A nanobody against the ribonuclease P protein component of Acidiferrobacter

The starting design is a 119-residue nanobody (VHH) that sits against strands and neighbouring helices of the Acidiferrobacter ribonuclease P protein component, using its framework as well as its CDR loops. Every structure and every effect on binding described here is computed rather than measured.

Target sequence: MARGTQGFPRHVRLTDPERYQEIFKTGKKVRHPFMGIMALASDLEHPRLGLAVSRKVSRKAVIRNKIKRRIREYFRREQARLRPLDFVVVAYPDAVRADPKAFTEALGSLSHKICRLCAKP

Starting design: QWQLVESGGGLVQAGGSLRLSCTASGFSISNNWNGWYRQTAGNEREWVAFIFDEDVTMYADSVKGRFTISRDNAKNTVYLQMNSLKPEDTAVYYCATWDDDADETTEYWGQGTPVTVSS

In silico complex, binder last:
Amino acid sequence: MARGTQGFPRHVRLTDPERYQEIFKTGKKVRHPFMGIMALASDLEHPRLGLAVSRKVSRKAVIRNKIKRRIREYFRREQARLRPLDFVVVAYPDAVRADPKAFTEALGSLSHKICRLCAKP
Amino acid sequence: QWQLVESGGGLVQAGGSLRLSCTASGFSISNNWNGWYRQTAGNEREWVAFIFDEDVTMYADSVKGRFTISRDNAKNTVYLQMNSLKPEDTAVYYCATWDDDADETTEYWGQGTPVTVSS
Repeated sequence: MARGTQGFPRHVRLTDPERYQEIFKTGKKVRHPFMGIMALASDLEHPRLGLAVSRKVSRKAVIRNKIKRRIREYFRREQARLRPLDFVVVAYPDAVRADPKAFTEALGSLSHKICRLCAKP
Repeated sequence: QWQLVESGGGLVQAGGSLRLSCTASGFSISNNWNGWYRQTAGNEREWVAFIFDEDVTMYADSVKGRFTISRDNAKNTVYLQMNSLKPEDTAVYYCATWDDDADETTEYWGQGTPVTVSS
């Protein structure tokens, strides 16, 4: 399998407001001190990612963009292993001070948990 | 035992404001996600707003800029401030709380408070 799918192209981004409605209505929800994840199965054969890193997390855009980049990089690396869910990741203020390795481990832990929850009948 | 009780609904003219309250008993809202939903007759519930850990918030596009979710942990209460109300905002409003403990997400729902916005 080629690594040519490591980018973050438009088709893996979750942008549809009506889909957010469905995810927030019926999706599975998991949380950690650094972030929360919501997810819902889709008809697609690949995962999609929506991000929320608000100004309450940091007023500094450079910091918010670093957090977004960490989440996107995790998603890009792991998308072949993730279930074809629509994921929404919401960052919290404690993410600002998080060690990058601890942040990535938290993402991994939550992604594993929510994939398991969404696999249940 | 747990309970969520909504209040503050009523009849208001278009352009007006209402503040909904949702008070929890039997558990703490400060450690959980809290949200507001609404439902019109014959339709499925629609998500309106969330308040997450550390008071991070998200809003449905239809209410963004007009509605504000907040909470007061000391009163164990979640609020929805609704401004610039439109007839389309007419619905029964429900608050909900999610507790993610272990491998389960537990949902708690209130019984709803009706809001009517007259033209």

Numbering is sequential along each chain, with no antibody scheme. The binder's Trp33, in CDR1, lies against target Lys29, Val30, Arg31, Gly36 and Met38 and hydrogen-bonds to Tyr92. From CDR2, Phe50, Phe52, Val56 and Met58 cover a largely hydrophobic target surface that includes Phe24, Met38, Val90 and Tyr92. Framework residues Tyr37, Glu44 and Trp47 meet the target helix bearing Gln21, Phe24 and Lys25, while CDR3 runs past the target's Lys29 to Arg31 and reaches Lys113 and Arg116.

Trial 1. Here the replacement is M58I, in CDR2, and predicted binding is greatly diminished. The binder's Met58 rests against target Phe24 and Ala52, whereas the isoleucine variant cannot be placed with confidence. Both side chains are hydrophobic, so shape is the likely difficulty: isoleucine branches near the backbone and lacks methionine's flexible reach. The starting sequence remains the working design.

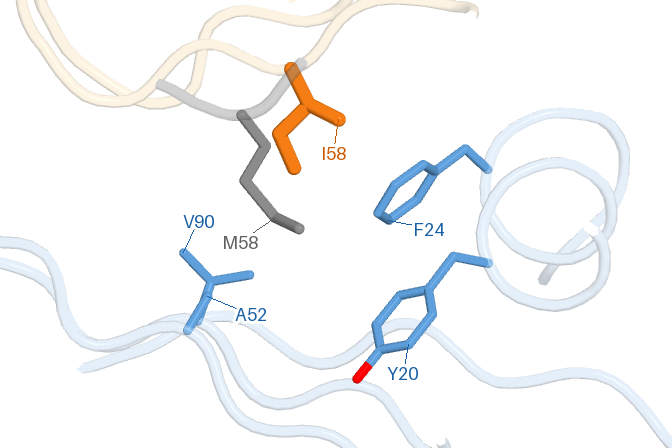
M58I is shown with target Tyr20, Phe24, Ala52 and Val90, with the old side chain gray, the new one orange and the target's residues blue. Only one of the repeated predictions is pictured each time, with dashes for its possible hydrogen bonds; the text goes by what most predictions agree on, which may be fewer bonds.

Trial 2. The binder with D100N, in CDR3, is predicted to underperform the working design by a wide margin. Its original Asp100 contacts target Val30 and Arg31, hydrogen-bonds to the Arg31 backbone and forms a salt bridge with Lys113. Asparagine keeps the size and polarity but drops the charge, so it may give up an interaction and supply nothing in return. With no reliable pose for the variant, that remains an inference.

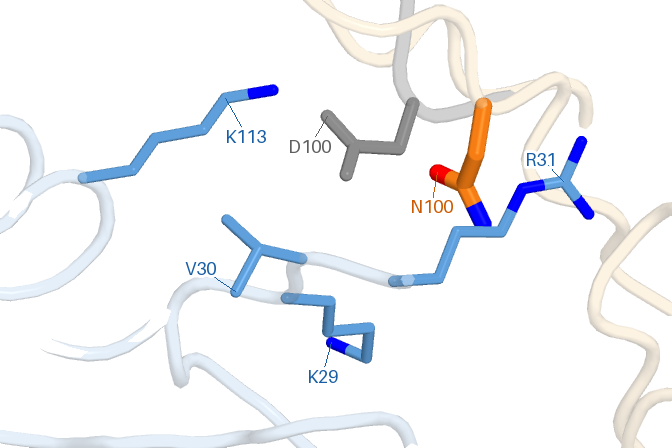
D100N is laid onto the earlier design's pose, beside target Lys29, Val30, Arg31 and Lys113.

Trial 3. M58W seems, in the prediction, to hurt binding badly. No trustworthy arrangement emerges to replace methionine's contacts with target Phe24 and Ala52. A rigid indole may be too bulky here, and taken with isoleucine it suggests that this site prefers a slender, unbranched chain.

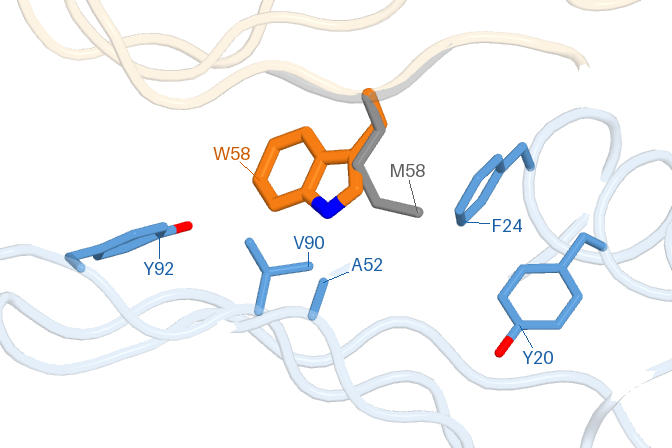
M58W is superimposed on the earlier design's pose, among target Tyr20, Phe24, Ala52, Val90 and Tyr92.

Trial 4. With V56H, in CDR2, computed binding deteriorates sharply relative to the working design. The binder's Val56 presents a compact nonpolar surface to the rings of target Tyr92 and Pro93. Histidine is larger and more polar, which could spoil that fit, although the variant's placement is too uncertain to show a particular clash.

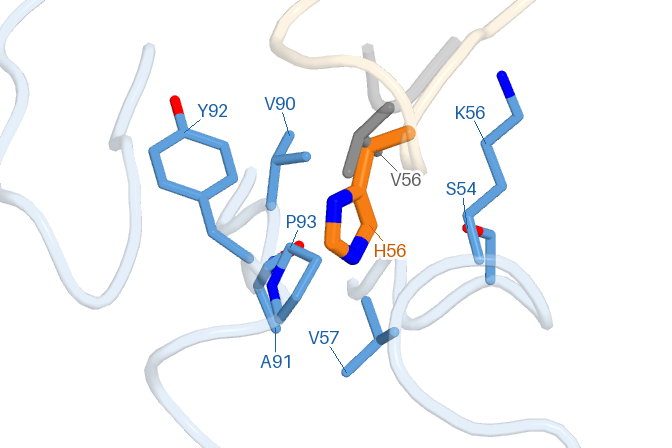
V56H is laid onto the earlier design's pose, with target residues including Lys56, Val90, Tyr92 and Pro93.

Trial 5. In the E54G variant, predicted recognition of the target is far better. Glu54, in the binder's CDR2, touches target Pro93 but also holds its negative charge close to Asp94. Glycine only grazes target Lys56 and Pro93, so the gain plausibly comes from relief of repulsion, from extra backbone freedom, or from both. In CDR3, Asp103 gains a backbone hydrogen bond to target Lys120, Ala102 loses its own to target Lys113, and Asp100 stops packing against target Arg31. E54G is carried forward into the working design.

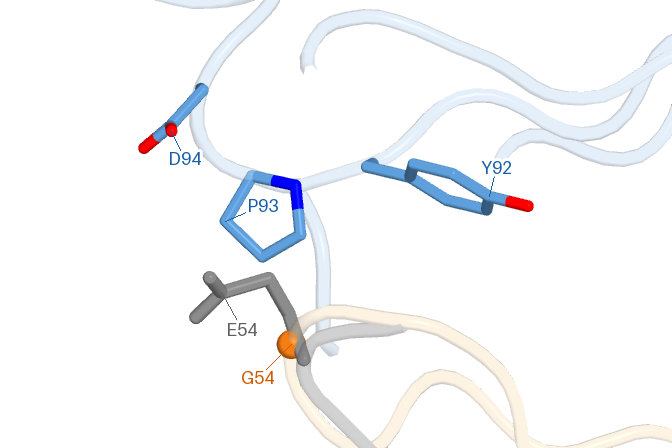
E54G is shown beside target Tyr92, Pro93 and Asp94.

Trial 6. In terms of modelled binding, G54W is a large step backward from the working design. Glycine hardly engages target Lys56 and Pro93, yet putting an indole there leaves the complex without a convincing pose. A position with little contact is not necessarily a cavity to fill, and this loop may need glycine's small size or flexibility.

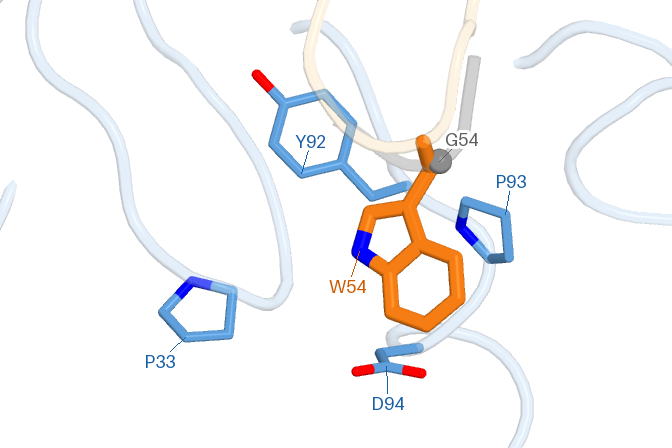
G54W is shown with target Pro33, Tyr92, Pro93 and Asp94.

Trial 7. Here D100K is examined, and predicted binding is diminished. In the working design, Asp100 touches target Val30 and pairs with Lys113. Lysine loses both interactions and lies against target Arg31, while the binder's Asp103 gives up its backbone hydrogen bond to target Lys120. The lysine's methylenes offer some packing, but its positive charge probably suits this basic patch poorly.

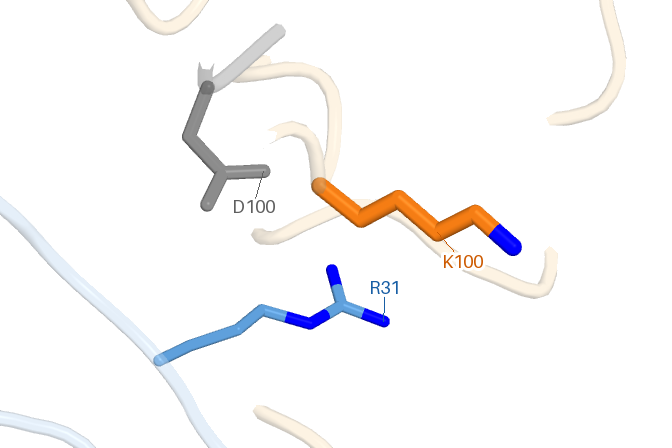
D100K is shown near target Arg31, with the old binder laid onto the new pose.

Trial 8. The binder with E104W, in CDR3, is expected to fall far short of the working design. Glu104 only brushes target Leu117 and Lys120, and tryptophan makes similarly faint contact with target Lys113. These contacts do not explain so large a loss. A change in loop conformation or weaker general attraction to a basic target is possible.

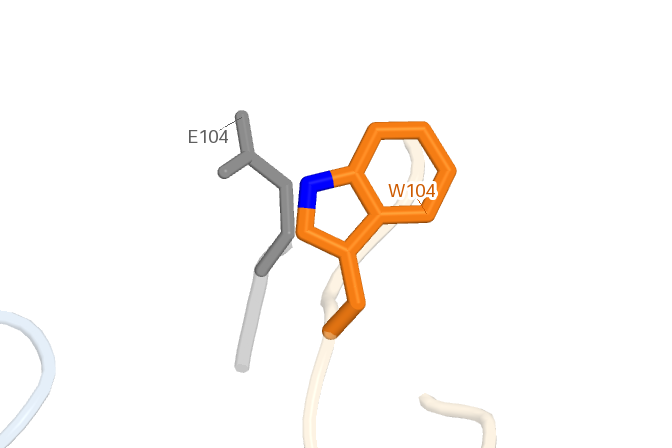
E104W is shown with the old binder laid onto the new pose and no target residue close enough to draw.

Trial 9. W98D, also in CDR3, appears to hurt predicted binding severely. The binder's Trp98 lies against target Lys29, and the aspartate variant finds no dependable pose. An acid might look like a natural partner for lysine, but much of a lysine is hydrocarbon, which a broad ring can cover and a short carboxylate cannot. Losing that cover is a plausible cause.

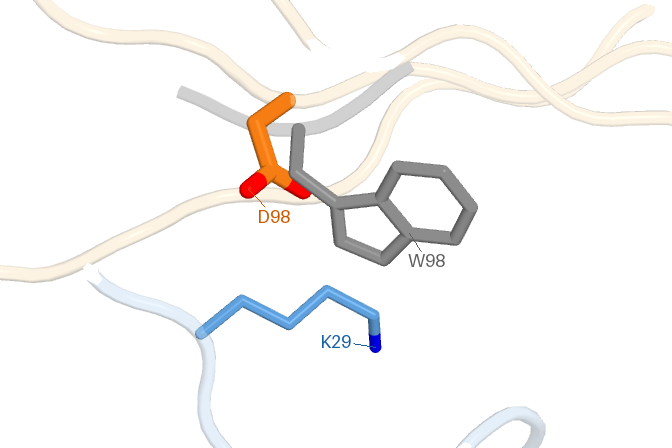
W98D is placed on the earlier design's pose, next to target Lys29.

Trial 10. With D100R, modelled binding deteriorates greatly relative to the working design. The contact with target Val30 and the salt bridge to Lys113 give way to packing against target Arg31, with the positive charges close together. The binder's Phe50 also leaves target Met38, and its Asp103 loses the backbone hydrogen bond to target Lys120. As with lysine, the result suggests that a cation is unwelcome here.

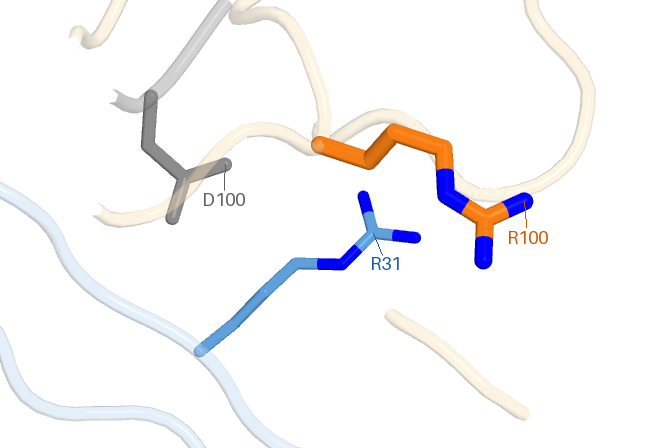
D100R is shown beside target Arg31, with the old binder superimposed on the new pose.

Trial 11. In the T105K variant, computed recognition of the target is poorer. In the working design this CDR3 threonine only skims target Lys29 and Leu117, and lysine makes no lasting contact at all. The binder's Asp101 actually gains a salt bridge with target Lys113, so the contacts do not readily account for the decline. Adding positive charge near a basic surface may contribute.

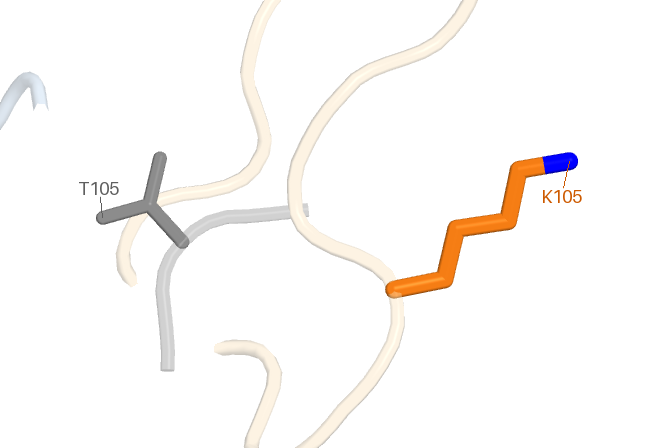
T105K is shown with the old binder laid onto the new pose, without any target residue near enough to include.

Trial 12. For predicted binding, F52W is a major step backward from the working design. Phe52, in the binder's CDR2, nestles against target Met38, Val90 and Tyr92, whereas the tryptophan variant has no well-defined placement. Since aromatic character is retained, the likely problem is that the larger ring does not fit.

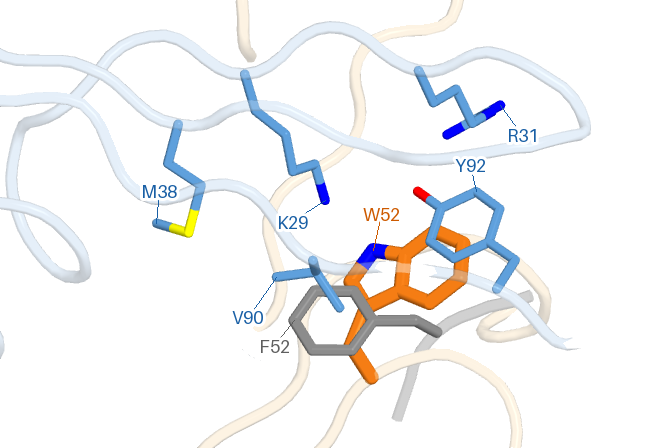
F52W is shown among target Lys29, Arg31, Met38, Val90 and Tyr92.

Trial 13. Here the replacement is F52V, and expected binding is greatly diminished. Valine keeps the contact with target Tyr92 but no longer reaches Met38 or Val90. The binder's Trp33 loses its packing with target Arg31 and its hydrogen bond to Tyr92, bonding instead to the Val30 backbone. Binder Met58 trades target Phe24 for Val90, and binder Asp100 gains a backbone hydrogen bond to target Lys113. These adjustments evidently do not compensate, and with both a larger and a smaller residue faring badly, the site seems sized for phenylalanine.

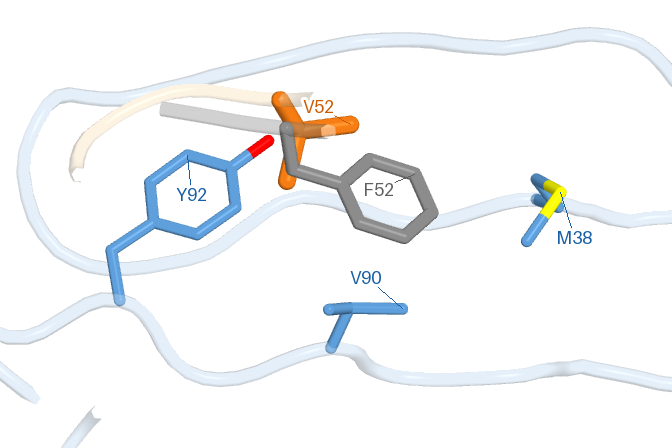
F52V is shown against target Met38, Val90 and Tyr92.

Trial 14. G54N seems to hurt computed binding a great deal. Glycine makes only glancing contact with target Lys56 and Pro93, and the asparagine variant cannot be positioned reliably. Asparagine is neutral, so avoiding a negative charge near target Asp94 appears insufficient. Glutamate, tryptophan and asparagine all trail glycine, which points toward limited room or a backbone conformation that glycine adopts most easily.

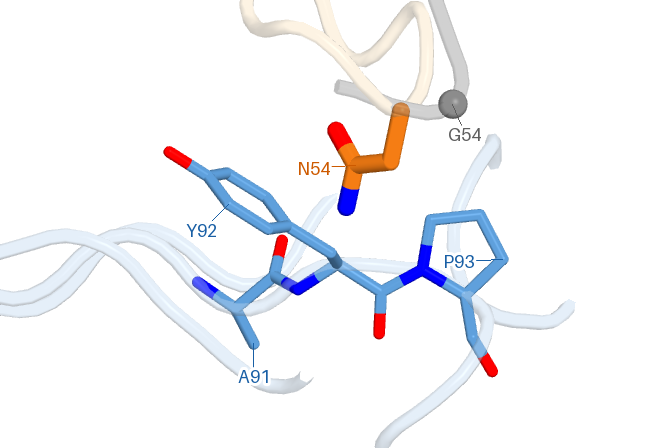
G54N is laid onto the earlier design's pose, near target Ala91, Tyr92 and Pro93.

Trial 15. With D100I, predicted binding improves greatly relative to the working design. Isoleucine gives up the salt bridge with target Lys113 but extends the packing from Val30 alone to Lys29, Val30 and Arg31. Elsewhere, binder Tyr37 gains contact with target Lys25, binder Phe52 reaches target Phe24, and binder Asp53 hydrogen-bonds to target Tyr92, although the backbone bond from binder Asp103 to target Lys120 is lost. Asparagine, lysine and arginine also remove the acid, so the benefit probably lies in isoleucine's branched, nonpolar surface meeting the hydrocarbon parts of this strand. D100I joins E54G in the working design.

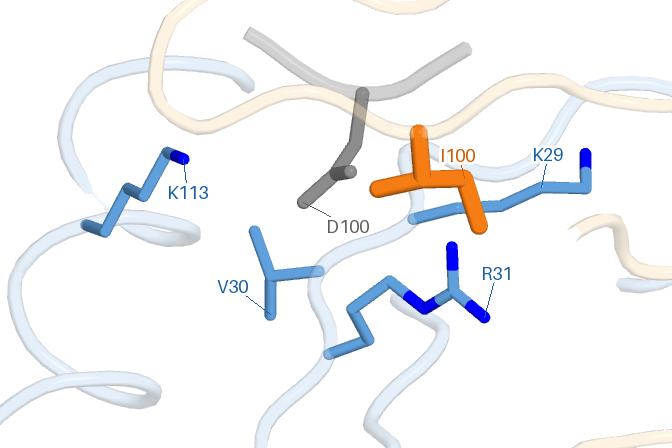
D100I is shown with target Lys29, Val30, Arg31 and Lys113.

Trial 16. In the D53F variant, modelled recognition of the target is far poorer. Asp53, in the binder's CDR2, forms a salt bridge with target Arg31 and both touches and hydrogen-bonds to Tyr92. Phenylalanine retains only the packing against Tyr92. The binder's Tyr37, Phe52 and Val56 also lose contact with target Lys25, Phe24 and Lys56, respectively. This carboxylate seems to do specific polar work that a ring cannot take over.

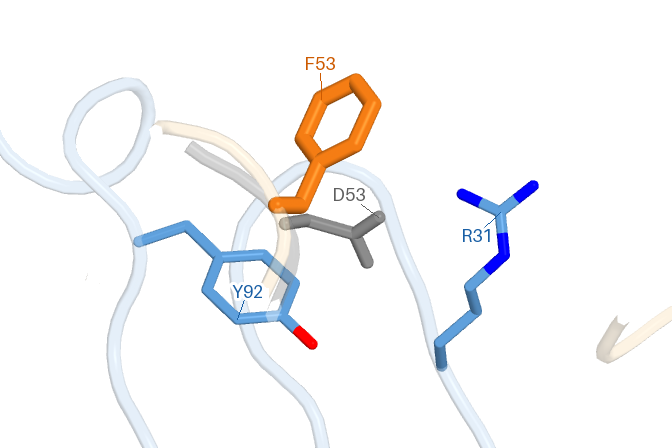
D53F is shown with target Arg31 and Tyr92.

The best design overall carries E54G and D100I. It is predicted to bind far better than the starting design, and its interface is modelled with confidence.

Final design: QWQLVESGGGLVQAGGSLRLSCTASGFSISNNWNGWYRQTAGNEREWVAFIFDGDVTMYADSVKGRFTISRDNAKNTVYLQMNSLKPEDTAVYYCATWDIDADETTEYWGQGTPVTVSS

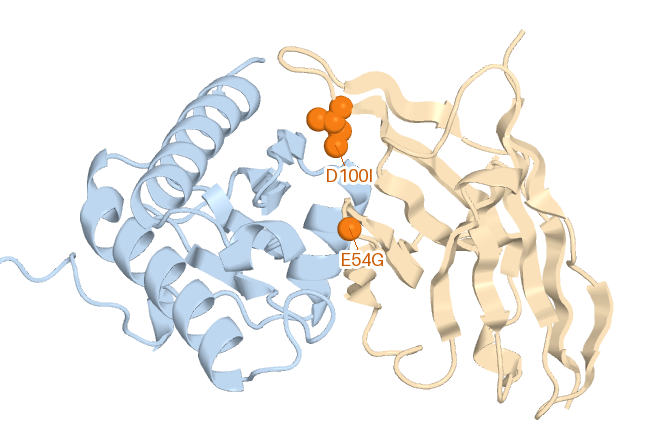
The whole final complex is shown with the target pale blue, the binder pale orange and the changes from the start, E54G and D100I, marked by orange spheres.

The predictions favor a binder that closely fits the target's hydrophobic surface around Phe24, Met38, Val90 and Tyr92. In CDR2, that means phenylalanine at 52, a compact valine at 56 and a flexible methionine at 58, with glycine at 54 and aspartate at 53 to engage target Arg31 and Tyr92. Along the target strand from Lys29 to Arg31, they favor nonpolar cover from the binder's Trp98 and Ile100, despite the strand's positive charge. The binder's Asn31, Trp33, Tyr37, Glu44, Trp47 and Phe50 also carry the modelled interface, though no trial tests them.

The predictions argue against resizing the fitted hydrophobic residues, replacing the binder's Gly54 with something bulky or polar, or putting positive charge at its positions 100 and 105. Acidic residues are best judged individually: the computed outcomes favor keeping the binder's Asp53 and Glu104 over aromatic replacements, while preferring glycine at 54 and a branched hydrophobic side chain at 100.